Side-chain replacements in an antibody Fv against a HIT family protein

The target is a HIT family protein from Streptomyces.

Target sequence: MVRSWPDSLAIAPLTAVTAGHTLVIPRIHVADVGVDPAVSAATMRRAAELASEIGSCNIITSRGELATQSVFHLHLHVLPRRPQDGLALPWSSGSGEWMLREKVAGASDIAMPAAFQVLPMG

Starting Fv, with VH and VL each numbered sequentially: VH: QVQLQQSGAELVKPGASVKLSCTPSGFILRYNVMQWVKQRPEQGLEWIGRIEAYVGYAKYDPKFQGKATITADTSSNTAYLQLSSLTSEDTAVYYCASLGLDPETPGSLYYWGQGTTVTVSS VL: DIEMTQSPSSLGVSVGEKVTMSCKSSQNVVSPDFQQNALAWYQQKPGQSPKLLIYWASNRVSGVPDRFTGTGSGTDFTLTISSVKAEDLAVYYCQQSRSGSLTFGAGTKLELK

Computed backbone of the complex, before any changes:
């Protein structure tokens, strides 16, 4: 156990995705973020407290098997970020560039001359 | 106090169908995932599948695809297991089981029903 | 599909004896979602529903006597009873839940000599 609050716990993963990776979980059982927004908000409040101590980070949670959830108790991944930490996000992988090029029509970027740029997702 | 109350014993003929029920008390089904487990006489435990009660999404062990149908009615706080085309291999005790309300037991089956005995005889 | 192999299938013991039983999985059972050993141990006495003893390989459920100890990680897991009591006679099952589909071992039956 990394930290304890009246409403939540923070625990360390066995295999960190990034250095300092923490799971924040509510003491009240709900299966996922969508079941009870009040419980989710309280849990997010505690994840935000950790984020304020970390600096750059992502906070990720998944609802349901199609989003890869396999432990059906709400948990928030707090993932500290560092330069070149290897963690890809949907908009940072370059995969979105394929869809953007098709929508812009006719643009070729087979030979991108400059540093890779991640486009925002809306 | 949480209890998972299961329906009574069933004596059925080969080829018939049966629908078993599991009604929690002290436990809100729509916040949870309900699991079903089979145990044949003098044999071990077999996972049948689960249902994410809020969305009605059920997942099955491949051995039970086509045999079992898992549903939930969140308005009556009741989960169901239907078994079709019964054979002697379906003679077993069927348990419903779920995660605990304690965050320290995520992913483990803490609450178990008393079991429903299904006997398939000609 | 992850296979769970328990050994021995049965074990004769005397009261007060230390016993150890094994559970081995065909694959690593660390949950990618939760990043803990997704391995549980259950006790089932005759005519009763299974009872959860150990979760996450080594965590004892509240109220389970401390003579029960789970150890192991990855693919190799052990349940130890430090000093067997008559009420410990049961079948013990391990169970993996790595990716949300569950698999139980075949069980280890603990019997008095």
């Amino acid at each position: 156990m990394v930290r304890s609050w009246p409403d939540s716990l923070a625990i360390a993963p066995l295999t960190a995705v990034t250095a300092g990776h923490t799971l924040v979980i509510p003491r009240i059982h709900v299966a996922d973020v969508g079941v009870d927004p009040a419980v989710s908000a309280a849990t997010m409040r505690r994840a935000a407290e950790l984020a304020s101590e970390i600096g750059s980070c992502n906070i990720i949670t998944s609802r349901g098997e199609l989003a890869t959830q396999s432990v059906f108790h709400l948990h928030l991944h707090v993932l500290p970020r560092r330069p070149q930490d290897g963690l890809a996000l949907p908009w940072s992988s370059g995969s979105g560039e394929w869809m953007l090029r098709e929508k812009v029509a006719g643009a070729s970027d087979i030979a991108m001359p400059a540093a890779f740029q991640v486009l925002p997702m809306g | 106090q949480v209890q998972l109350q299961q329906s009574g014993a069933e004596l059925v003929k080969p080829g018939a169908s049966v629908k078993l029920s599991c009604t929690p008390s002290g436990f809100i089904l729509r916040y949870n995932v309900m699991q079903w487990v089979k145990q044949r006489p003098e044999q071990g435990l077999e996972w049948i599948g689960r249902i994410e009660a809020y969305v009605g999404y059920a997942k099955y062990d491949p051995k039970f695809q086509g045999k079992a149908t898992i549903t939930a009615d969140t308005s009556s706080n009741t989960a169901y297991l239907q078994l079709s085309s019964l054979t002697s291999e379906d003679t077993a005790v069927y348990y419903c089981a779920s995660l605990g309300l304690d965050p320290e037991t995520p992913g483990s089956l803490y609450y178990w029903g008393q079991g429903t005995t299904v006997t398939v005889s000609s | 599909d992850i296979e769970m192999t328990q050994s021995p299938s049965s074990l004769g013991v005397s009261v007060g004896e230390k016993v150890t039983m094994s559970c081995k999985s065909s694959q690593n059972v660390v949950s990618p979602d939760f990043q803990q050993n997704a391995l549980a141990w259950y006790q089932q006495k005759p005519g009763q529903s299974p009872k959860l003893l150990i979760y996450w390989a080594s965590n004892r459920v509240s109220g389970v006597p401390d003579r029960f100890t789970g150890t192991g990680s990855g693919t190799d897991f052990t349940l130890t009873i430090s000093s067997v009591k008559a009420e410990d006679l049961a079948v013990y099952y391990c169970q993996q839940s790595r990716s949300g589909s569950l698999t139980f071992g075949a069980g280890t039956k603990l019997e008095l000599k």

All structures and effects described here come from computational prediction and may not reflect real binding.

With Y to S at VH position 54, association with the target is predicted to improve over the starting Fv. In CDR-H2, the tyrosine lies against target R63, whereas the serine hydrogen bonds to it. VH R30 and VH Y31 also gain contacts with the target loop from V30 to D36, so the smaller side chain may let VH settle closer. This design becomes the running best.

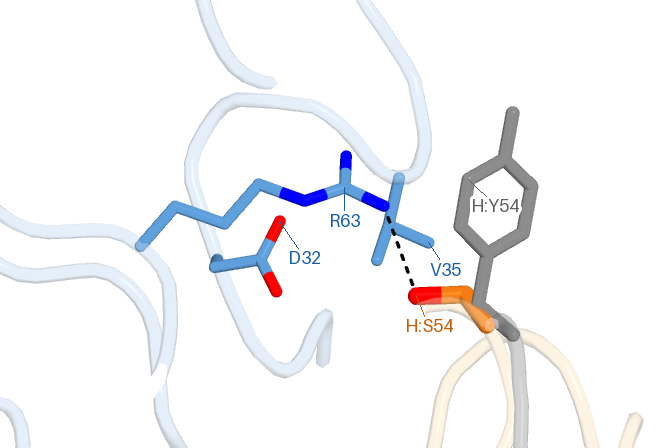
Y to S at VH 54 with target D32, V35 and R63; the old side chain is gray, the new one orange and the target blue. Each close-up shows one of several predicted models, with close polar atoms joined by dashes; the discussion ignores those that don't recur across predictions.

The next design combines L to I at VH position 101 with Q to R at VL position 36, and its predicted binding is weaker than that of the running best. The isoleucine still meets target H29, and the arginine keeps the hydrogen bond to the target A12 backbone while reaching L14. The losses lie elsewhere, between CDR-H2 and target R63, E65 and L66, and cannot be traced to either replacement. Both are discarded.

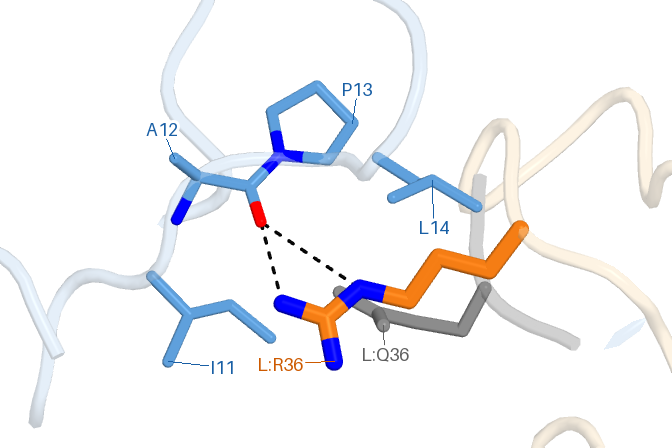
Q to R at VL 36 with target I11, A12, P13 and L14.

With R to N at VH position 50 and F to L at VL position 34, predicted binding weakens sharply. VH R50 forms a salt bridge with target E65 and rests on F72, while VL F34 fills a largely hydrophobic patch of target I11, L23, I25, V71 and H75. The new complex cannot be modelled reliably. Losing the charge, the aromatic ring or both may be responsible, and neither replacement is kept.

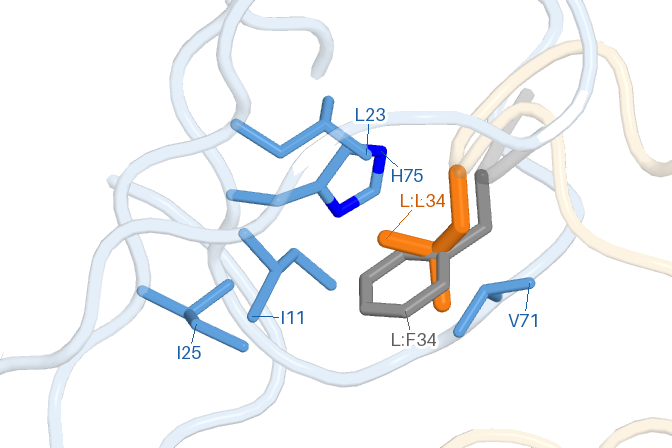
F to L at VL 34 with target I11, L23, I25, V71 and H75.

Should the binder carry R to V at VH position 50 and V to S at VL position 30, its affinity is expected to fall. The short, neutral valine reaches neither target E65 nor F72, and VH E52 and VH S54 lose their hydrogen bonds. VL 30 gives up only a marginal contact with target L14 and T15. The lost arginine is therefore the likelier cause, and the pair is dropped.

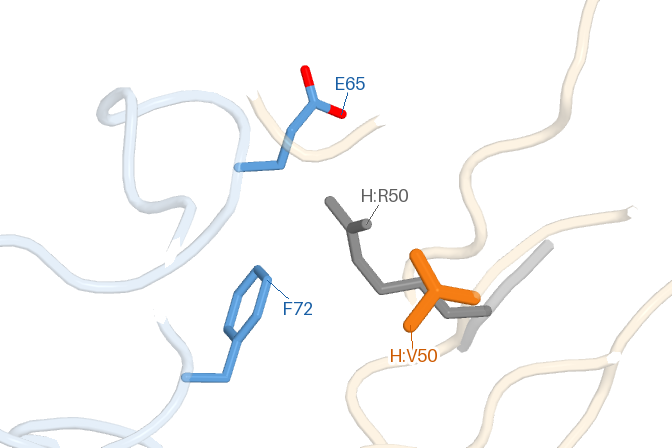
R to V at VH 50 with target E65 and F72.

Replacing S with I at VH position 54 and L with W at VH position 99 makes the Fv bind worse in the prediction. The tryptophan extends from target F72 to V71, but the isoleucine cannot hydrogen bond to R63. The CDR-H1 contacts that arrived with serine also disappear, consistent with a preference for a small polar residue at VH 54. The running best stands.

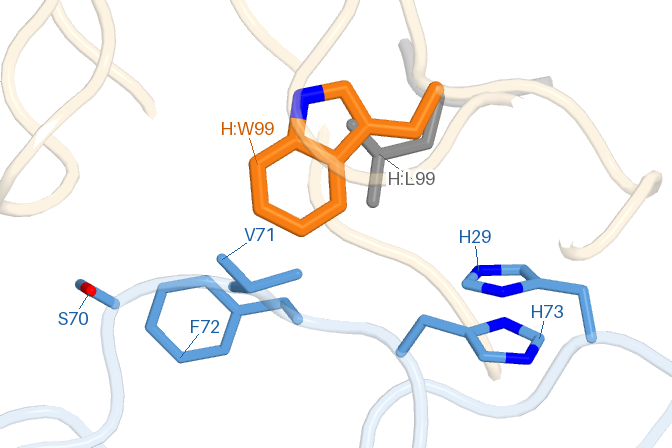
L to W at VH 99 with target H29, S70, V71, F72 and H73.

Evaluated together, G to S at VH position 100 and S to N at VL position 31 help predicted binding. VH 100 only grazes target H29 in either form. In CDR-L1, the longer asparagine turns a faint contact into a hydrogen bond with target S70. Nearby VL D33 gains a bond to S70 too, while its backbone loses those to target H75 and H77. Better pairing with S70 is a plausible cause, though not an isolated one. Both replacements are carried forward.

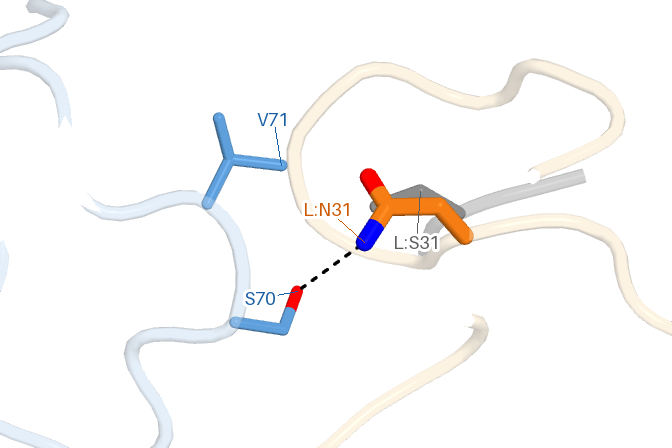
S to N at VL 31 with target S70 and V71.

With N to L at VH position 32 and N to A at VL position 31, the modelled association deteriorates greatly. The VH asparagine hydrogen bonds to target H29 and the VL asparagine to target S70. Their nonpolar substitutes cannot do so and hardly reach the target. Either loss could matter, and both asparagines stay.

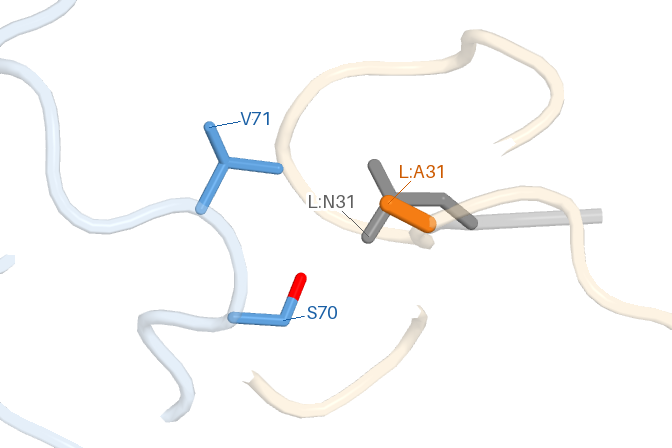
N to A at VL 31 with target S70 and V71.

For the design with P to H at VH position 103, predicted binding is on par with that of the running best. The histidine keeps this CDR-H3 position against target L9, R27 and H73, reaches I25 and hydrogen bonds to the R27 backbone. However, VL D33 loses its hold on target Q69 and a bond to S70. Gains and losses may cancel, and proline is retained.

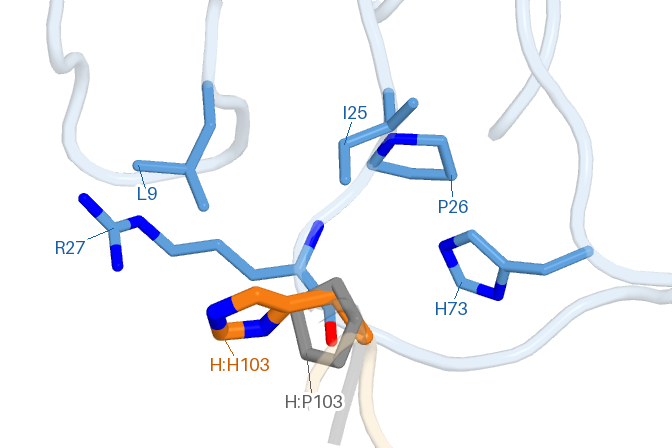
P to H at VH 103 with target L9, I25, P26, R27 and H73.

With N to F at VL position 31 and R to K at VL position 98, computed binding weakens greatly. The phenylalanine leans on target V71 but gives up the hydrogen bond to S70, while VL 98 stays at the fringe of S70. As with alanine, the result suggests that VL 31 needs a polar group, although the lysine may contribute. Neither is adopted.

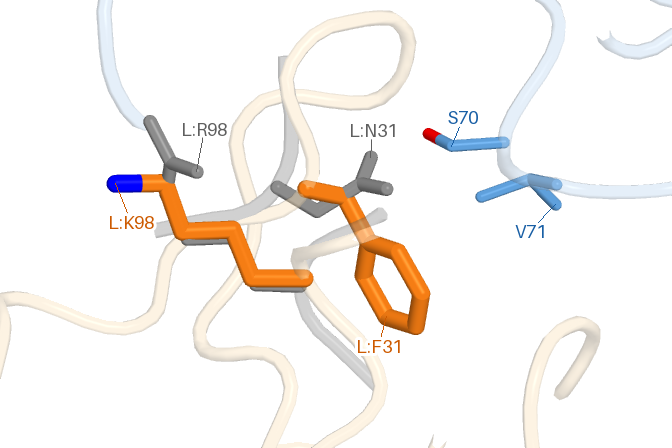
N to F at VL 31 and R to K at VL 98 with target S70 and V71.

If the binder carries P to D at VH position 103 and S to Q at VL position 99, its predicted affinity falls. Like histidine, the aspartate makes a backbone hydrogen bond with target R27, but it loses H73 and forms no salt bridge. VL 99 only brushes target S70 before and after. A negative charge beside the hydrophobic target L9 may be unfavorable, though the effects are not separated. The pair is discarded.

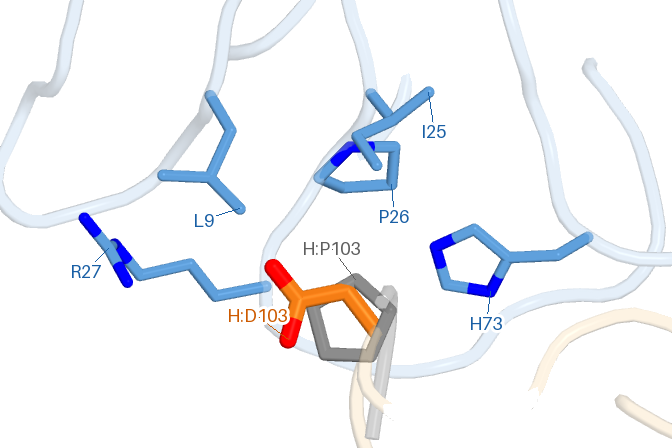
P to D at VH 103 with target L9, I25, P26, R27 and H73.

Replacing P with F at VL position 32 and V with Y at VL position 61 leaves predicted binding about the same. The phenylalanine sits more loosely against target S70 than the proline does, and VL 61 in CDR-L2 makes no lasting contact in either form. Neither ring finds a new surface to cover, and the running best is unchanged.

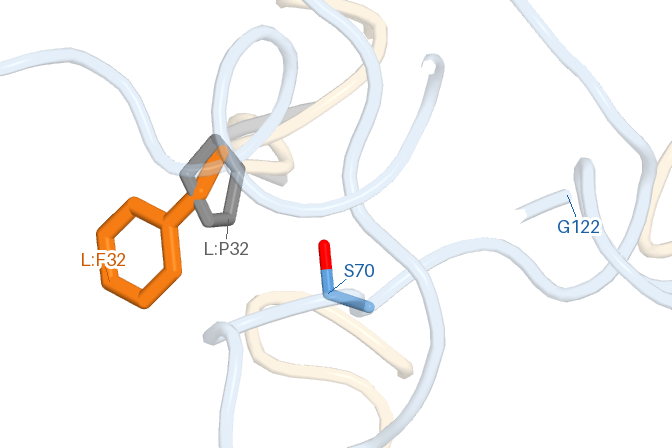
P to F at VL 32 with target S70 and G122.

The combination of G to N at VH position 107 and Q to G at VL position 35 helps binding in the prediction. The asparagine packs against target V71, which the glycine scarcely reaches. At VL 35, the glutamine lies on target P13 and T15 and pairs with L14 through the backbone. Glycine gives up that packing and bonds backbone to backbone with T15, perhaps because it is more flexible. Either replacement may drive the gain, and both enter the running best.

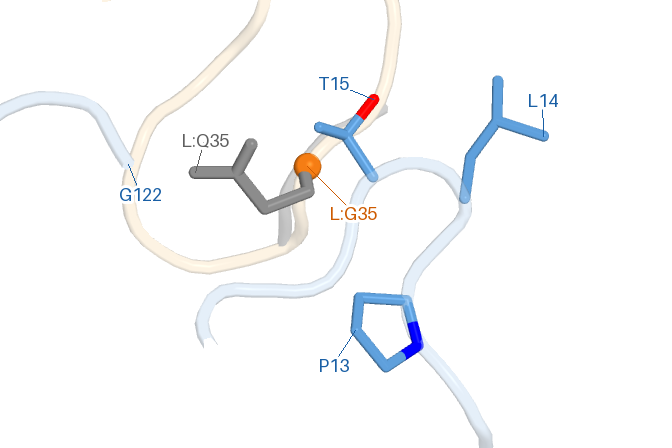
Q to G at VL 35 with target P13, L14, T15 and G122.

With V to A at VL position 61, the modelled association holds. Like valine and tyrosine, alanine makes no consistent contact with the target, so size appears to matter little here. Valine stays.

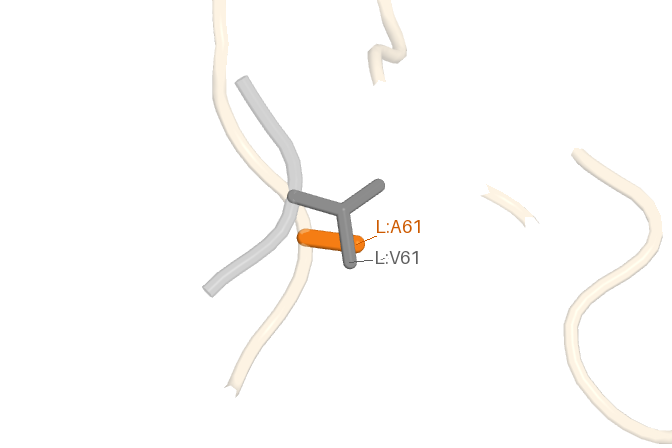
V to A at VL 61, with no target residue near enough to be drawn.

The design with N to S at VH position 32 and T to N at VH position 105 has stronger predicted binding than the running best. The serine keeps the hydrogen bond to target H29 and also packs against it, suggesting that a shorter polar side chain fits more closely. VH 105 remains off the target, though an indirect effect on CDR-H3 is possible. Both are carried forward.

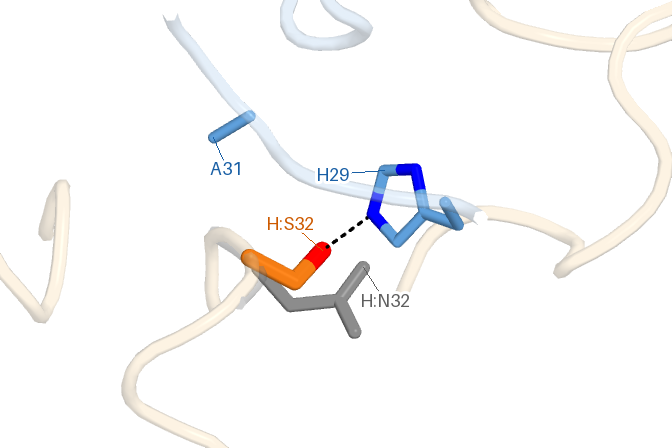
N to S at VH 32 with target H29 and A31.

With S to D at VH position 32 and S to T at VL position 101, predicted binding drops steeply. The aspartate contacts target H29 just as the serine does, and VL 101 does not engage the target, so the contacts do not explain the drop. Burying a charge at VH 32 is one possible cost. Both replacements are rejected.

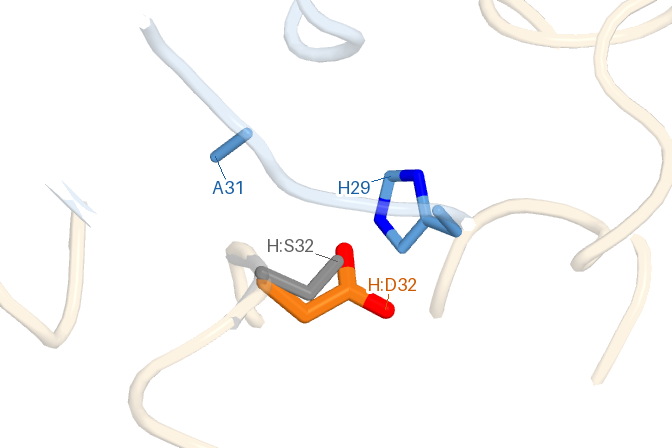
S to D at VH 32 with target H29 and A31.

Should the binder carry Y to L at VH position 31 and S to G at VH position 100, its affinity is expected to fall. The leucine preserves the backbone bond to target A31 and the contact with V35, but loses the tyrosine's packing on V30 and its hydrogen bond to D36. VH 100 still only grazes target H29. The lost ring and hydroxyl offer an explanation, but the return to glycine may also count. Neither is kept.

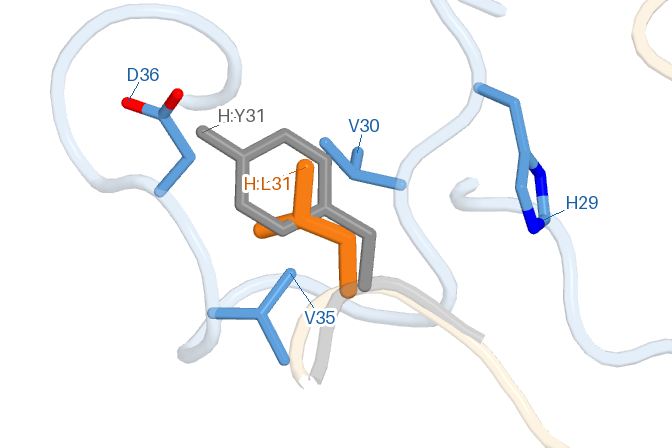
Y to L at VH 31 with target H29, V30, V35 and D36.

The best design overall carries N to S at VH 32, Y to S at VH 54, G to S at VH 100, T to N at VH 105, G to N at VH 107, S to N at VL 31 and Q to G at VL 35. It is predicted to bind far better than the starting Fv, and its interface is modelled with confidence.

Final Fv: VH: QVQLQQSGAELVKPGASVKLSCTPSGFILRYSVMQWVKQRPEQGLEWIGRIEASVGYAKYDPKFQGKATITADTSSNTAYLQLSSLTSEDTAVYYCASLSLDPENPNSLYYWGQGTTVTVSS VL: DIEMTQSPSSLGVSVGEKVTMSCKSSQNVVNPDFGQNALAWYQQKPGQSPKLLIYWASNRVSGVPDRFTGTGSGTDFTLTISSVKAEDLAVYYCQQSRSGSLTFGAGTKLELK

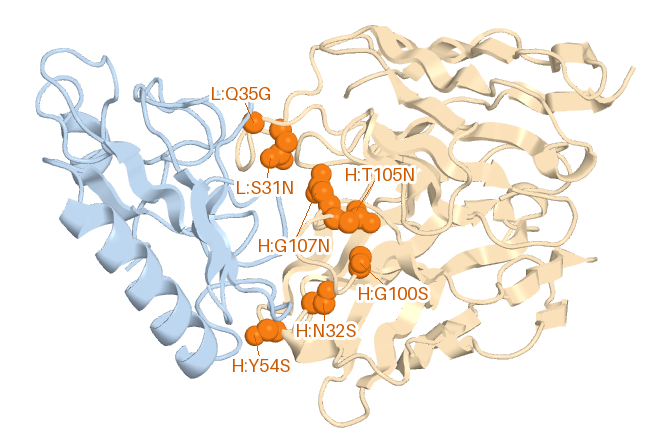
The whole final complex, with the target pale blue, the binder pale orange and the side chains that differ from the start as orange spheres.

Against this target, the predictions favor small, neutral hydrogen-bonding side chains at VH 54 for target R63, at VH 32 for target H29 and at VL 31 for target S70. They favor keeping arginine at VH 50 for target E65 and F72, tyrosine at VH 31 for target V30, V35 and D36, and phenylalanine at VL 34 for the patch around target I11, L23 and V71. Glycine at VL 35 suits backbone pairing with target L14 and T15, and asparagine at VH 107 reaches target V71. VH K59 at target E65 and VL D33 at target S70, V71 and H75 also carry the modelled interface, but are never varied.

The predictions disfavor nonpolar residues at VH 32, VH 54 and VL 31, aspartate at VH 32 and VH 103, and loss of the positive charge at VH 50, while replacements at VL 61 gain nothing. Most of these preferences are inferred from paired replacements, and serine at VH 54 is the only predicted improvement shown on its own.